Side-chain replacements in a nanobody against an ArsR family regulator

The target is an ArsR family transcriptional regulator from Bradyrhizobium.

Target sequence: METERPLETIRQDIGRHEKRKPLFNQYHRQMLDPLRDRDWVSSSKLPDHPGTTLALLRNGWMERRSTGEGVEYRMTEAGLTELSRPR

Starting nanobody, numbered sequentially along the chain: QVQLVESGGGSVQAGGSLRLSCAASGNTDSIREMGWFRQAPGKEREGVAALNWRSGSTYYADSVKGRFTVSLDNAKNTVYLQMNSLKPEDTALYYCAATTVLLAGLSINPSDYDYWGQGTQVTVSA

In silico complex, binder last:
């Protein structure tokens, strides 16, 4: 079953203690590089790196959706920002 | 690292109401979405409703839309499912679930959820 989604955009409040940012590393970069078009890509077409995949999703650098045939991933704006930083 | 405990289940006649609660504890700052699911005997677990932890946005399965309302009490880290106009078809074991990964929207697909409560029974008599 494909999930229907209303788009909700609410900016997070500022002035709270920010969590320490995890380091964006070469493994995150390698996973995100093929996603530069910001298109949805089937999980079957990506390297099978569950730890890296989970980290990208938890950090909000990549997002997941379920389809009738499986899962797809797309790089977020935050992920593109990280990928675009000098090394 | 997230623990979920449901409560509020019980027996009610058709047309009645119940409110379920789901108390979250542990690393609750990492929660991105919460969902309510249900499983009737002999059936697959199905999605009922979802809530975005930060924005409060909600999504409902067609079978419950207009009858059920999900809400969040941020101070108590507790999500509620208000169930009105209950039908015998709503009889099931109800679960809350949470995910810490970024989804492309609100999901009522059980496979998108990593943390689950033990469930609370709802029984609706004709």

All structures and binding outcomes here are computed predictions, with no affinity measurements behind them.

1. What happens when the binder's CDR3 takes T to K at position 100? This replacement is predicted to diminish binding sharply. In the starting design, T100 forms a hydrogen bond with target R58, whereas the lysine variant cannot be placed on the target with confidence. A long, positive side chain is probably a poor neighbour for that arginine. The starting design remains the current lead.

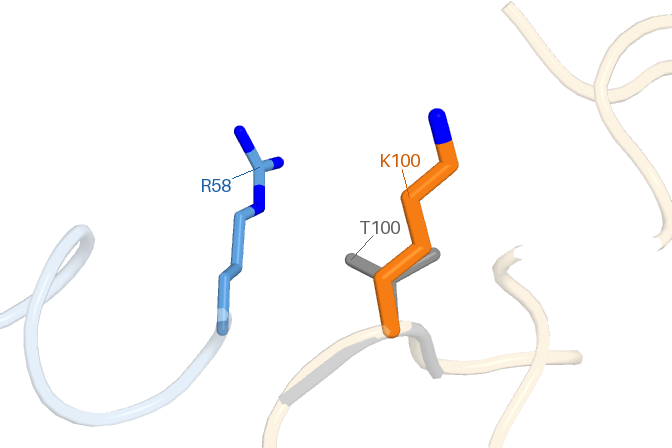
T to K at position 100 beside target R58, overlaid on the earlier pose, with the old side chain gray, the new one orange and target residues blue. Throughout, dashed lines are the polar contacts of just the one model drawn; only those that persist from model to model count as bonds in the text.

2. How does the binder fare with S to W at position 30, in CDR1? The variant is predicted to boost binding and becomes the current lead. Serine had no consistent contact with the target, but tryptophan rests against target R58, and the binder settles into a different pose. A broad aromatic ring suits the flat, charged end of an arginine, which may explain the gain.

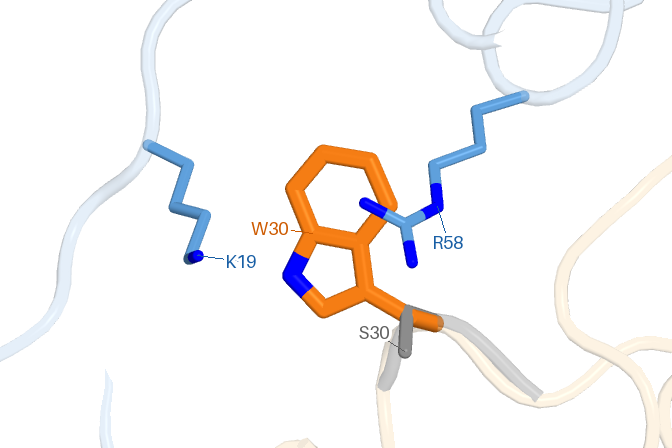
S to W at position 30 with target K19 and R58, the old binder overlaid on the new pose.

3. What about W to P at position 30? Proline is predicted to diminish binding greatly, so W30 stays. The contact with target R58 disappears, and as the binder moves it also loses the packing of its L103 against target R64 and the hydrogen bond from its Y115 to R58. Proline offers little surface and restricts the backbone, so it may both uncover the arginine and reshape CDR1.

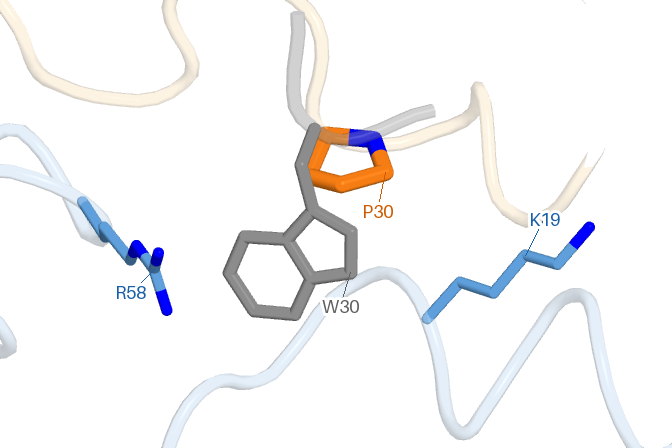
W to P at position 30, shown with target K19 and R58.

4. What comes of combining T to E at position 99, V to F at position 101 and D to M at position 114? Together these CDR3 replacements are predicted to diminish binding severely, and none is kept. In the current lead, V101 sits against target L57, while T99 and D114 only graze target R64. The variant has no reliable pose. Phenylalanine might crowd the site that valine fills, but its effect cannot be separated from the other two.

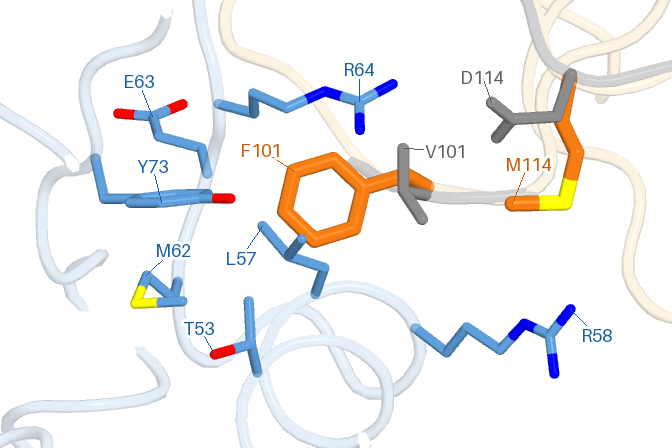
V to F at position 101 and D to M at position 114, overlaid on the earlier pose near target L57, R58 and R64.

5. What is the effect of L to S at position 102? It is predicted to diminish binding sharply, and leucine stays. Binder L102 forms backbone-to-backbone hydrogen bonds with target L57 and R64 and lies against target G60 and E63. Serine could in principle make the same backbone bonds, yet no convincing pose emerges. This suggests that a side chain long enough to cover the neighbouring surface helps hold the backbone in place.

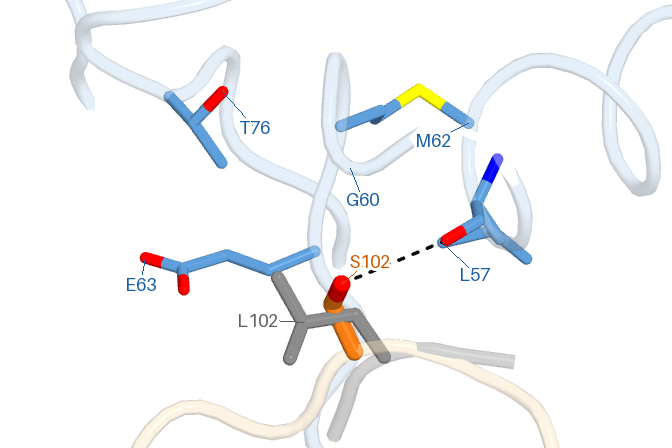
L to S at position 102 among target L57, G60 and E63.

6. How does a variant do with D to E at position 29, R to N at position 32 and T to V at position 100? The set is predicted to diminish binding greatly and is dropped. Binder D29 had no lasting contact, but R32 was hydrogen-bonded to the backbone of target R58, and T100 both touched and hydrogen-bonded to that same residue. The variant's placement is uncertain. Asparagine has less reach than arginine and valine lacks threonine's hydroxyl, so either loss, or both, could be responsible.

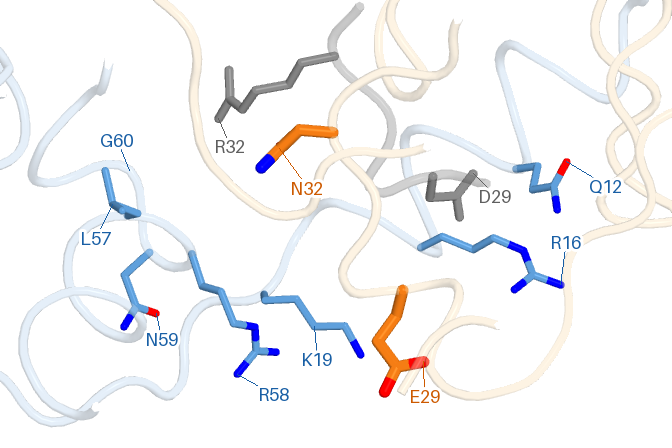
R to N at position 32 and D to E at position 29, with target residues including R58, N59 and G60.

7. And R to I at position 32, by itself? This is predicted to diminish binding steeply, leaving the current lead as it is. The binder's arginine reached the backbone of target R58, while isoleucine yields no trustworthy pose. Short and nonpolar, its side chain cannot donate a hydrogen bond, so the position appears to need a long side chain with a polar tip.

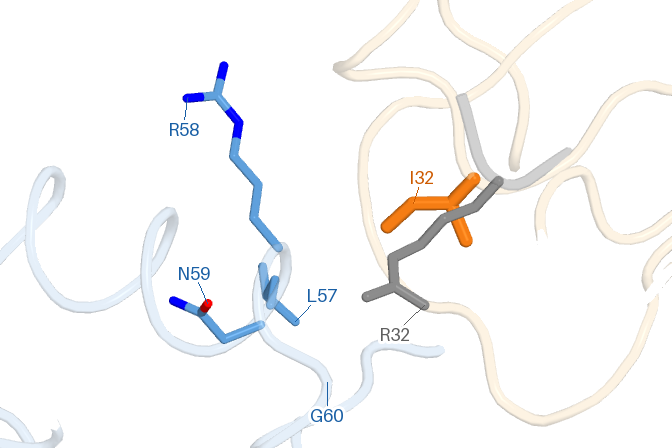
R to I at position 32 near target L57, R58, N59 and G60.

8. What does A to M at position 104 do? Methionine is predicted to diminish binding by a wide margin and is not adopted. Binder A104 rests on target W40 while its backbone pairs with that of target R64. With methionine, the complex cannot be modelled confidently. Although it is also hydrophobic, it may be too large to let the two backbones come close enough to bond.

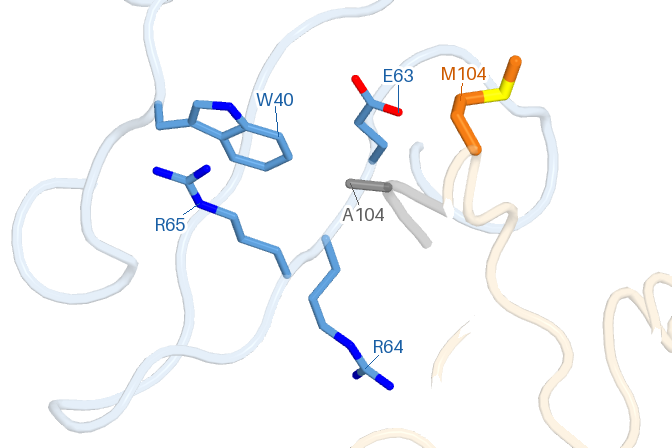
A to M at position 104, overlaid on the earlier pose beside target W40, E63 and R64.

9. Next door, what follows from L to W at position 103? The replacement is predicted to diminish binding heavily, so L103 is retained. Leucine lies against target R64, and the tryptophan variant finds no dependable pose. An aromatic ring can suit an arginine, but this one falls between binder residues 102 and 104, which both bond to the target's backbone. Its bulk may disturb that close pairing.

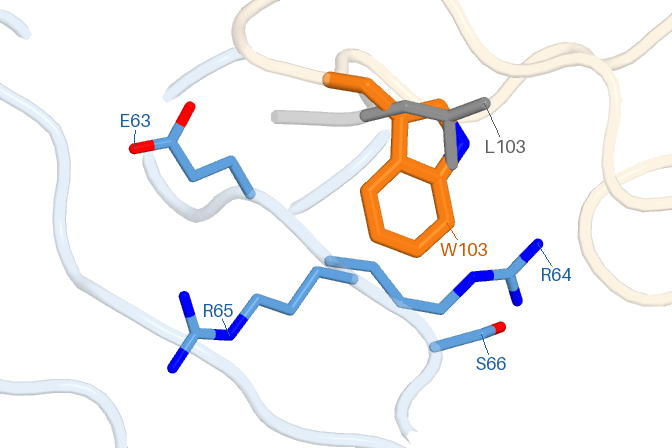
L to W at position 103, overlaid on the earlier pose near target E63, R64, R65 and S66.

10. How does R to K at position 32 compare with the current lead? Lysine is predicted to leave binding about the same, and R32 is carried forward. Binder K32 keeps the hydrogen bond to the backbone of target R58 and also packs against that residue, although the pose moves and binder Y115 loses its bond to R58. Unlike isoleucine, lysine shares arginine's reach, positive charge and ability to donate hydrogen bonds, which plausibly lets it stand in.

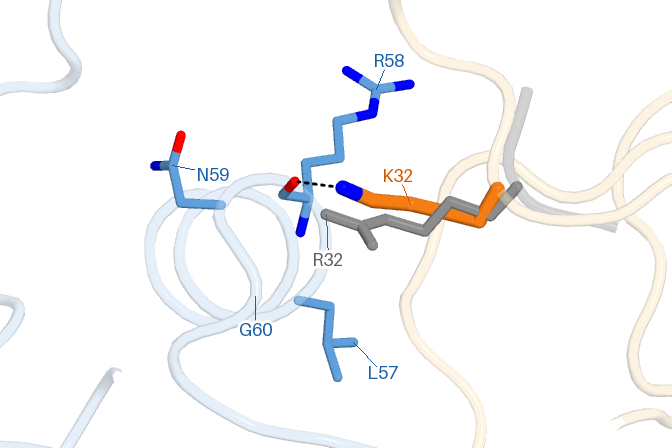
R to K at position 32, with target L57, R58, N59 and G60.

11. What results from S to N at position 111, D to G at position 112 and D to N at position 114? The three are predicted to diminish binding sharply, and all are discarded. Binder D112 had a hydrogen bond to target S66 and another, through its backbone, to target R64, which S111 and D114 only brushed. No clear pose remains. Removing two negative charges near an arginine is a possible cause, as is glycine's flexibility, but this variant cannot tell them apart.

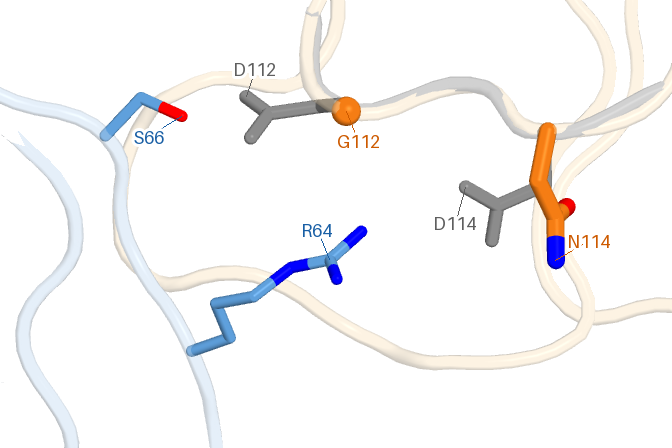
D to G at position 112 and D to N at position 114, overlaid on the earlier pose by target R64 and S66.

12. What about just D to T at position 112? This single replacement is predicted to diminish binding greatly, so aspartate stays. Where D112 bonded to target R64 and S66, threonine leaves the binder without a credible pose. Its hydroxyl can form hydrogen bonds, but it carries no charge, suggesting that polarity alone is not enough beside R64.

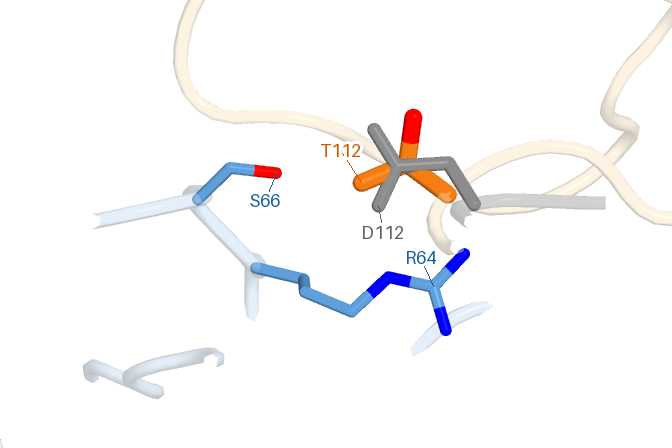
D to T at position 112 next to target R64 and S66.

13. What happens with E to D at position 33, M to V at position 34 and N to L at position 109? This combination is predicted to boost binding, and all three pass into the current lead. The binder's CDR1 positions 33 and 34 have no regular target contact before or after, and its CDR3 position 109 only skims target S66 in both cases. The pose changes, but these contacts do not explain the gain, and no single replacement can take the credit.

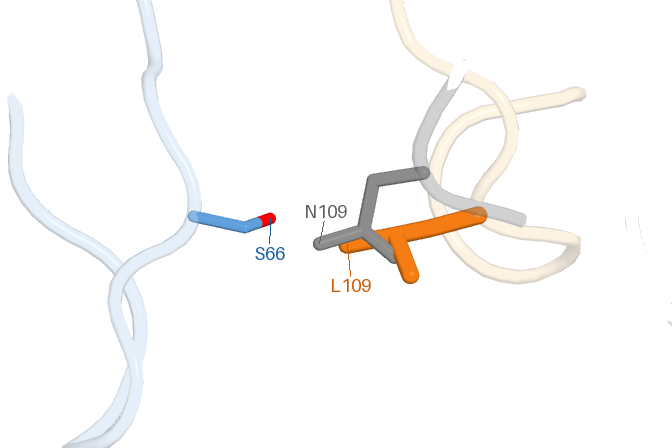
N to L at position 109 beside target S66.

14. How does the binder respond to V to K at position 101? Lysine is predicted to diminish binding severely and is left out. Valine makes a hydrophobic contact with target L57, whereas the variant has no well-defined pose. Lysine would bring a positive charge to a nonpolar contact near target R58 and R64. Together with the earlier variant containing phenylalanine, this is consistent with a preference for a compact hydrophobic residue.

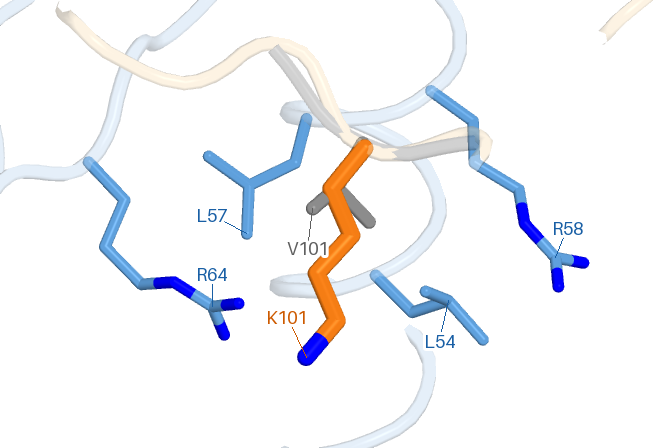
V to K at position 101, overlaid on the earlier pose among target L54, L57, R58 and R64.

15. What is the result of G to S at position 105, in CDR3? The replacement is predicted to boost binding, making this variant the current lead. Glycine had no persistent contact. In the altered pose, serine lightly touches target R5, P6, T9 and R11, in a loop near the start of the chain. Such faint contacts are an incomplete explanation, and serine may also help by making CDR3 less flexible.

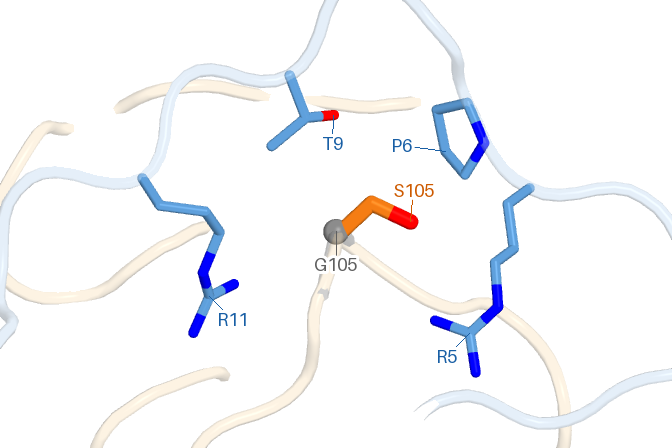
G to S at position 105 with target R5, P6, T9 and R11, the old binder overlaid on the new pose.

16. What do I to F at position 31, R to N at position 32 and Y to K at position 59 do together? They are predicted to diminish binding greatly and are not carried forward. In the current lead, binder R32 forms a salt bridge with target D13, packs against and hydrogen-bonds to target H17, and still bonds to the backbone of target R58. Binder Y59, in CDR2, rests on target P6. The variant shifts, N32 and K59 keep none of these contacts, and position 31 has no stable contact either way. Losing the arginine is a likely contributor, given the isoleucine result, though it is not isolated here.

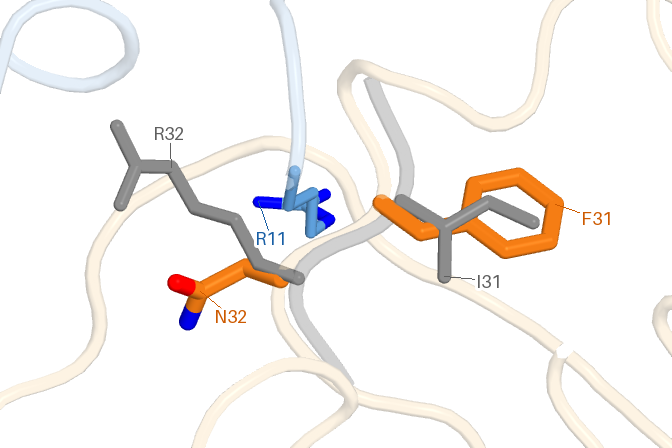
R to N at position 32 and I to F at position 31 with target R11, the old binder overlaid on the new pose.

17. How does D to L at position 112 turn out? Leucine is predicted to diminish binding sharply, and D112 is kept. The aspartate now makes a salt bridge with target R64 as well as its hydrogen bond to target S66. In a shifted pose, leucine packs against both and bonds to R64 through its backbone, while binder D114 picks up a salt bridge to R64. These contacts apparently do not compensate. As with threonine and the glycine-containing variant, the result points to a need for negative charge at position 112 itself.

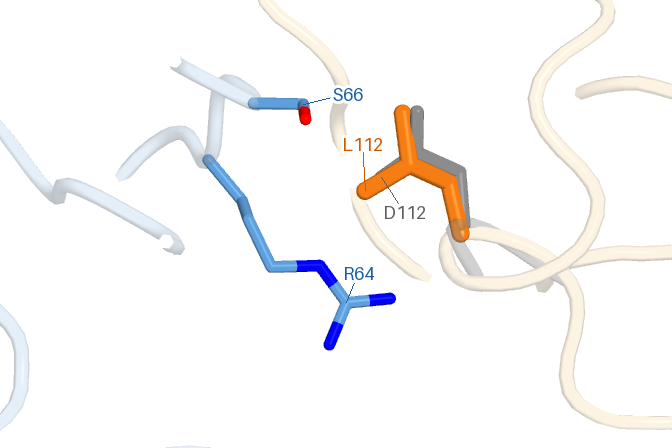
D to L at position 112 with target R64 and S66, the old binder overlaid on the new pose.

18. What changes with L to R at position 102? Binding is predicted to stay roughly level, and the current lead keeps leucine. Arginine preserves the backbone hydrogen bonds to target L57 and R64 and the packing against target E63. It gives up the contact with target G60 but adds a salt bridge to E63. Its long stem probably supplies the cover that serine could not, with the charged tip offsetting the lost packing.

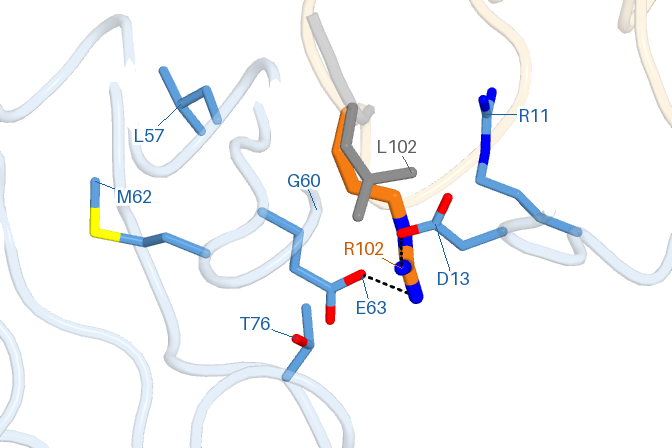
L to R at position 102 among target residues including L57, G60 and E63.

19. What is the outcome of A to I at position 104? This variant is predicted to diminish binding strongly, so alanine remains. Binder A104 still touches target W40 and pairs with the backbone of target R64, but isoleucine gives no reliable placement. Flexible methionine and branched isoleucine fare alike, which suggests that size is the problem.

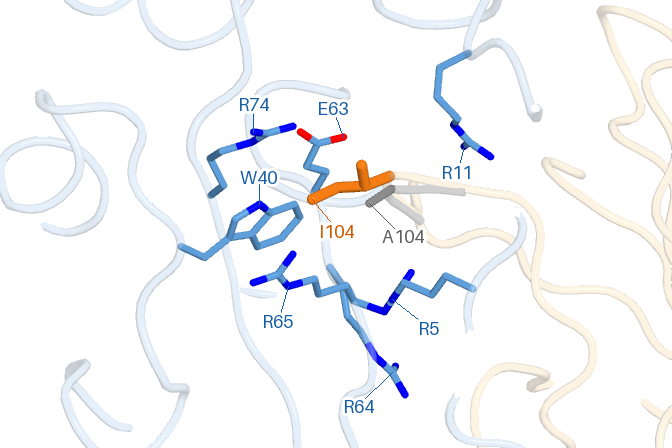
A to I at position 104, overlaid on the earlier pose near target W40, E63 and R64.

The best design overall is variant 15, which is predicted to bind far better than the start, although confidence in its modelled interface is only moderate. It carries S to W at position 30, E to D at position 33, M to V at position 34, G to S at position 105 and N to L at position 109.

Final sequence: QVQLVESGGGSVQAGGSLRLSCAASGNTDWIRDVGWFRQAPGKEREGVAALNWRSGSTYYADSVKGRFTVSLDNAKNTVYLQMNSLKPEDTALYYCAATTVLLASLSILPSDYDYWGQGTQVTVSA

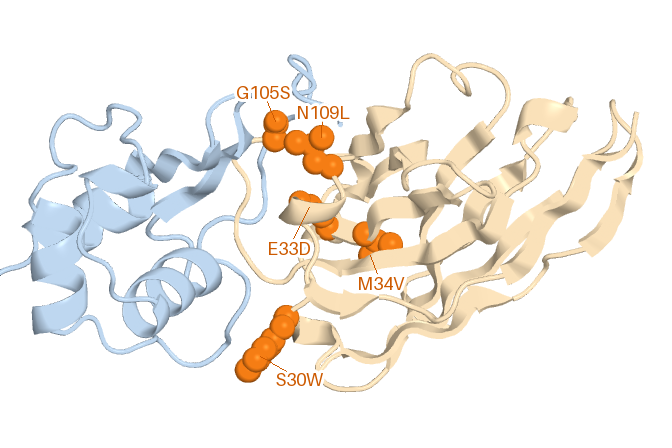
The final complex, with the target pale blue, the binder pale orange and side chains that differ from the start as orange spheres.

For this target, the predictions favor a CDR3 that fits closely along target L57, R58, E63 and R64, with binder positions 102 and 104 bonding backbone to backbone. They favor threonine at 100 to bond with R58, a compact hydrophobic residue at 101 against L57, leucine or arginine at 102, leucine at 103, and a small residue at 104 against target W40. Aspartate is preferred at 112, facing target R64 and S66.

In CDR1, the predictions favor a long, positive side chain at 32. They also favor tryptophan at 30, although its packing on R58 is not among the final model's main contacts. Serine is preferred to glycine at 105, near the target's N-terminal loop. The final model also engages that loop through a salt bridge from binder D33 to target R11 and through CDR2, with R54 on target D13, S55 on Q12 and Y59 on P6, but none of those four positions is tested alone. The changes to avoid, by these predictions, are lysine at 100 or 101, extra bulk at 103 or 104, proline at 30, a short side chain at 32 or 102, and loss of the negative charge at 112.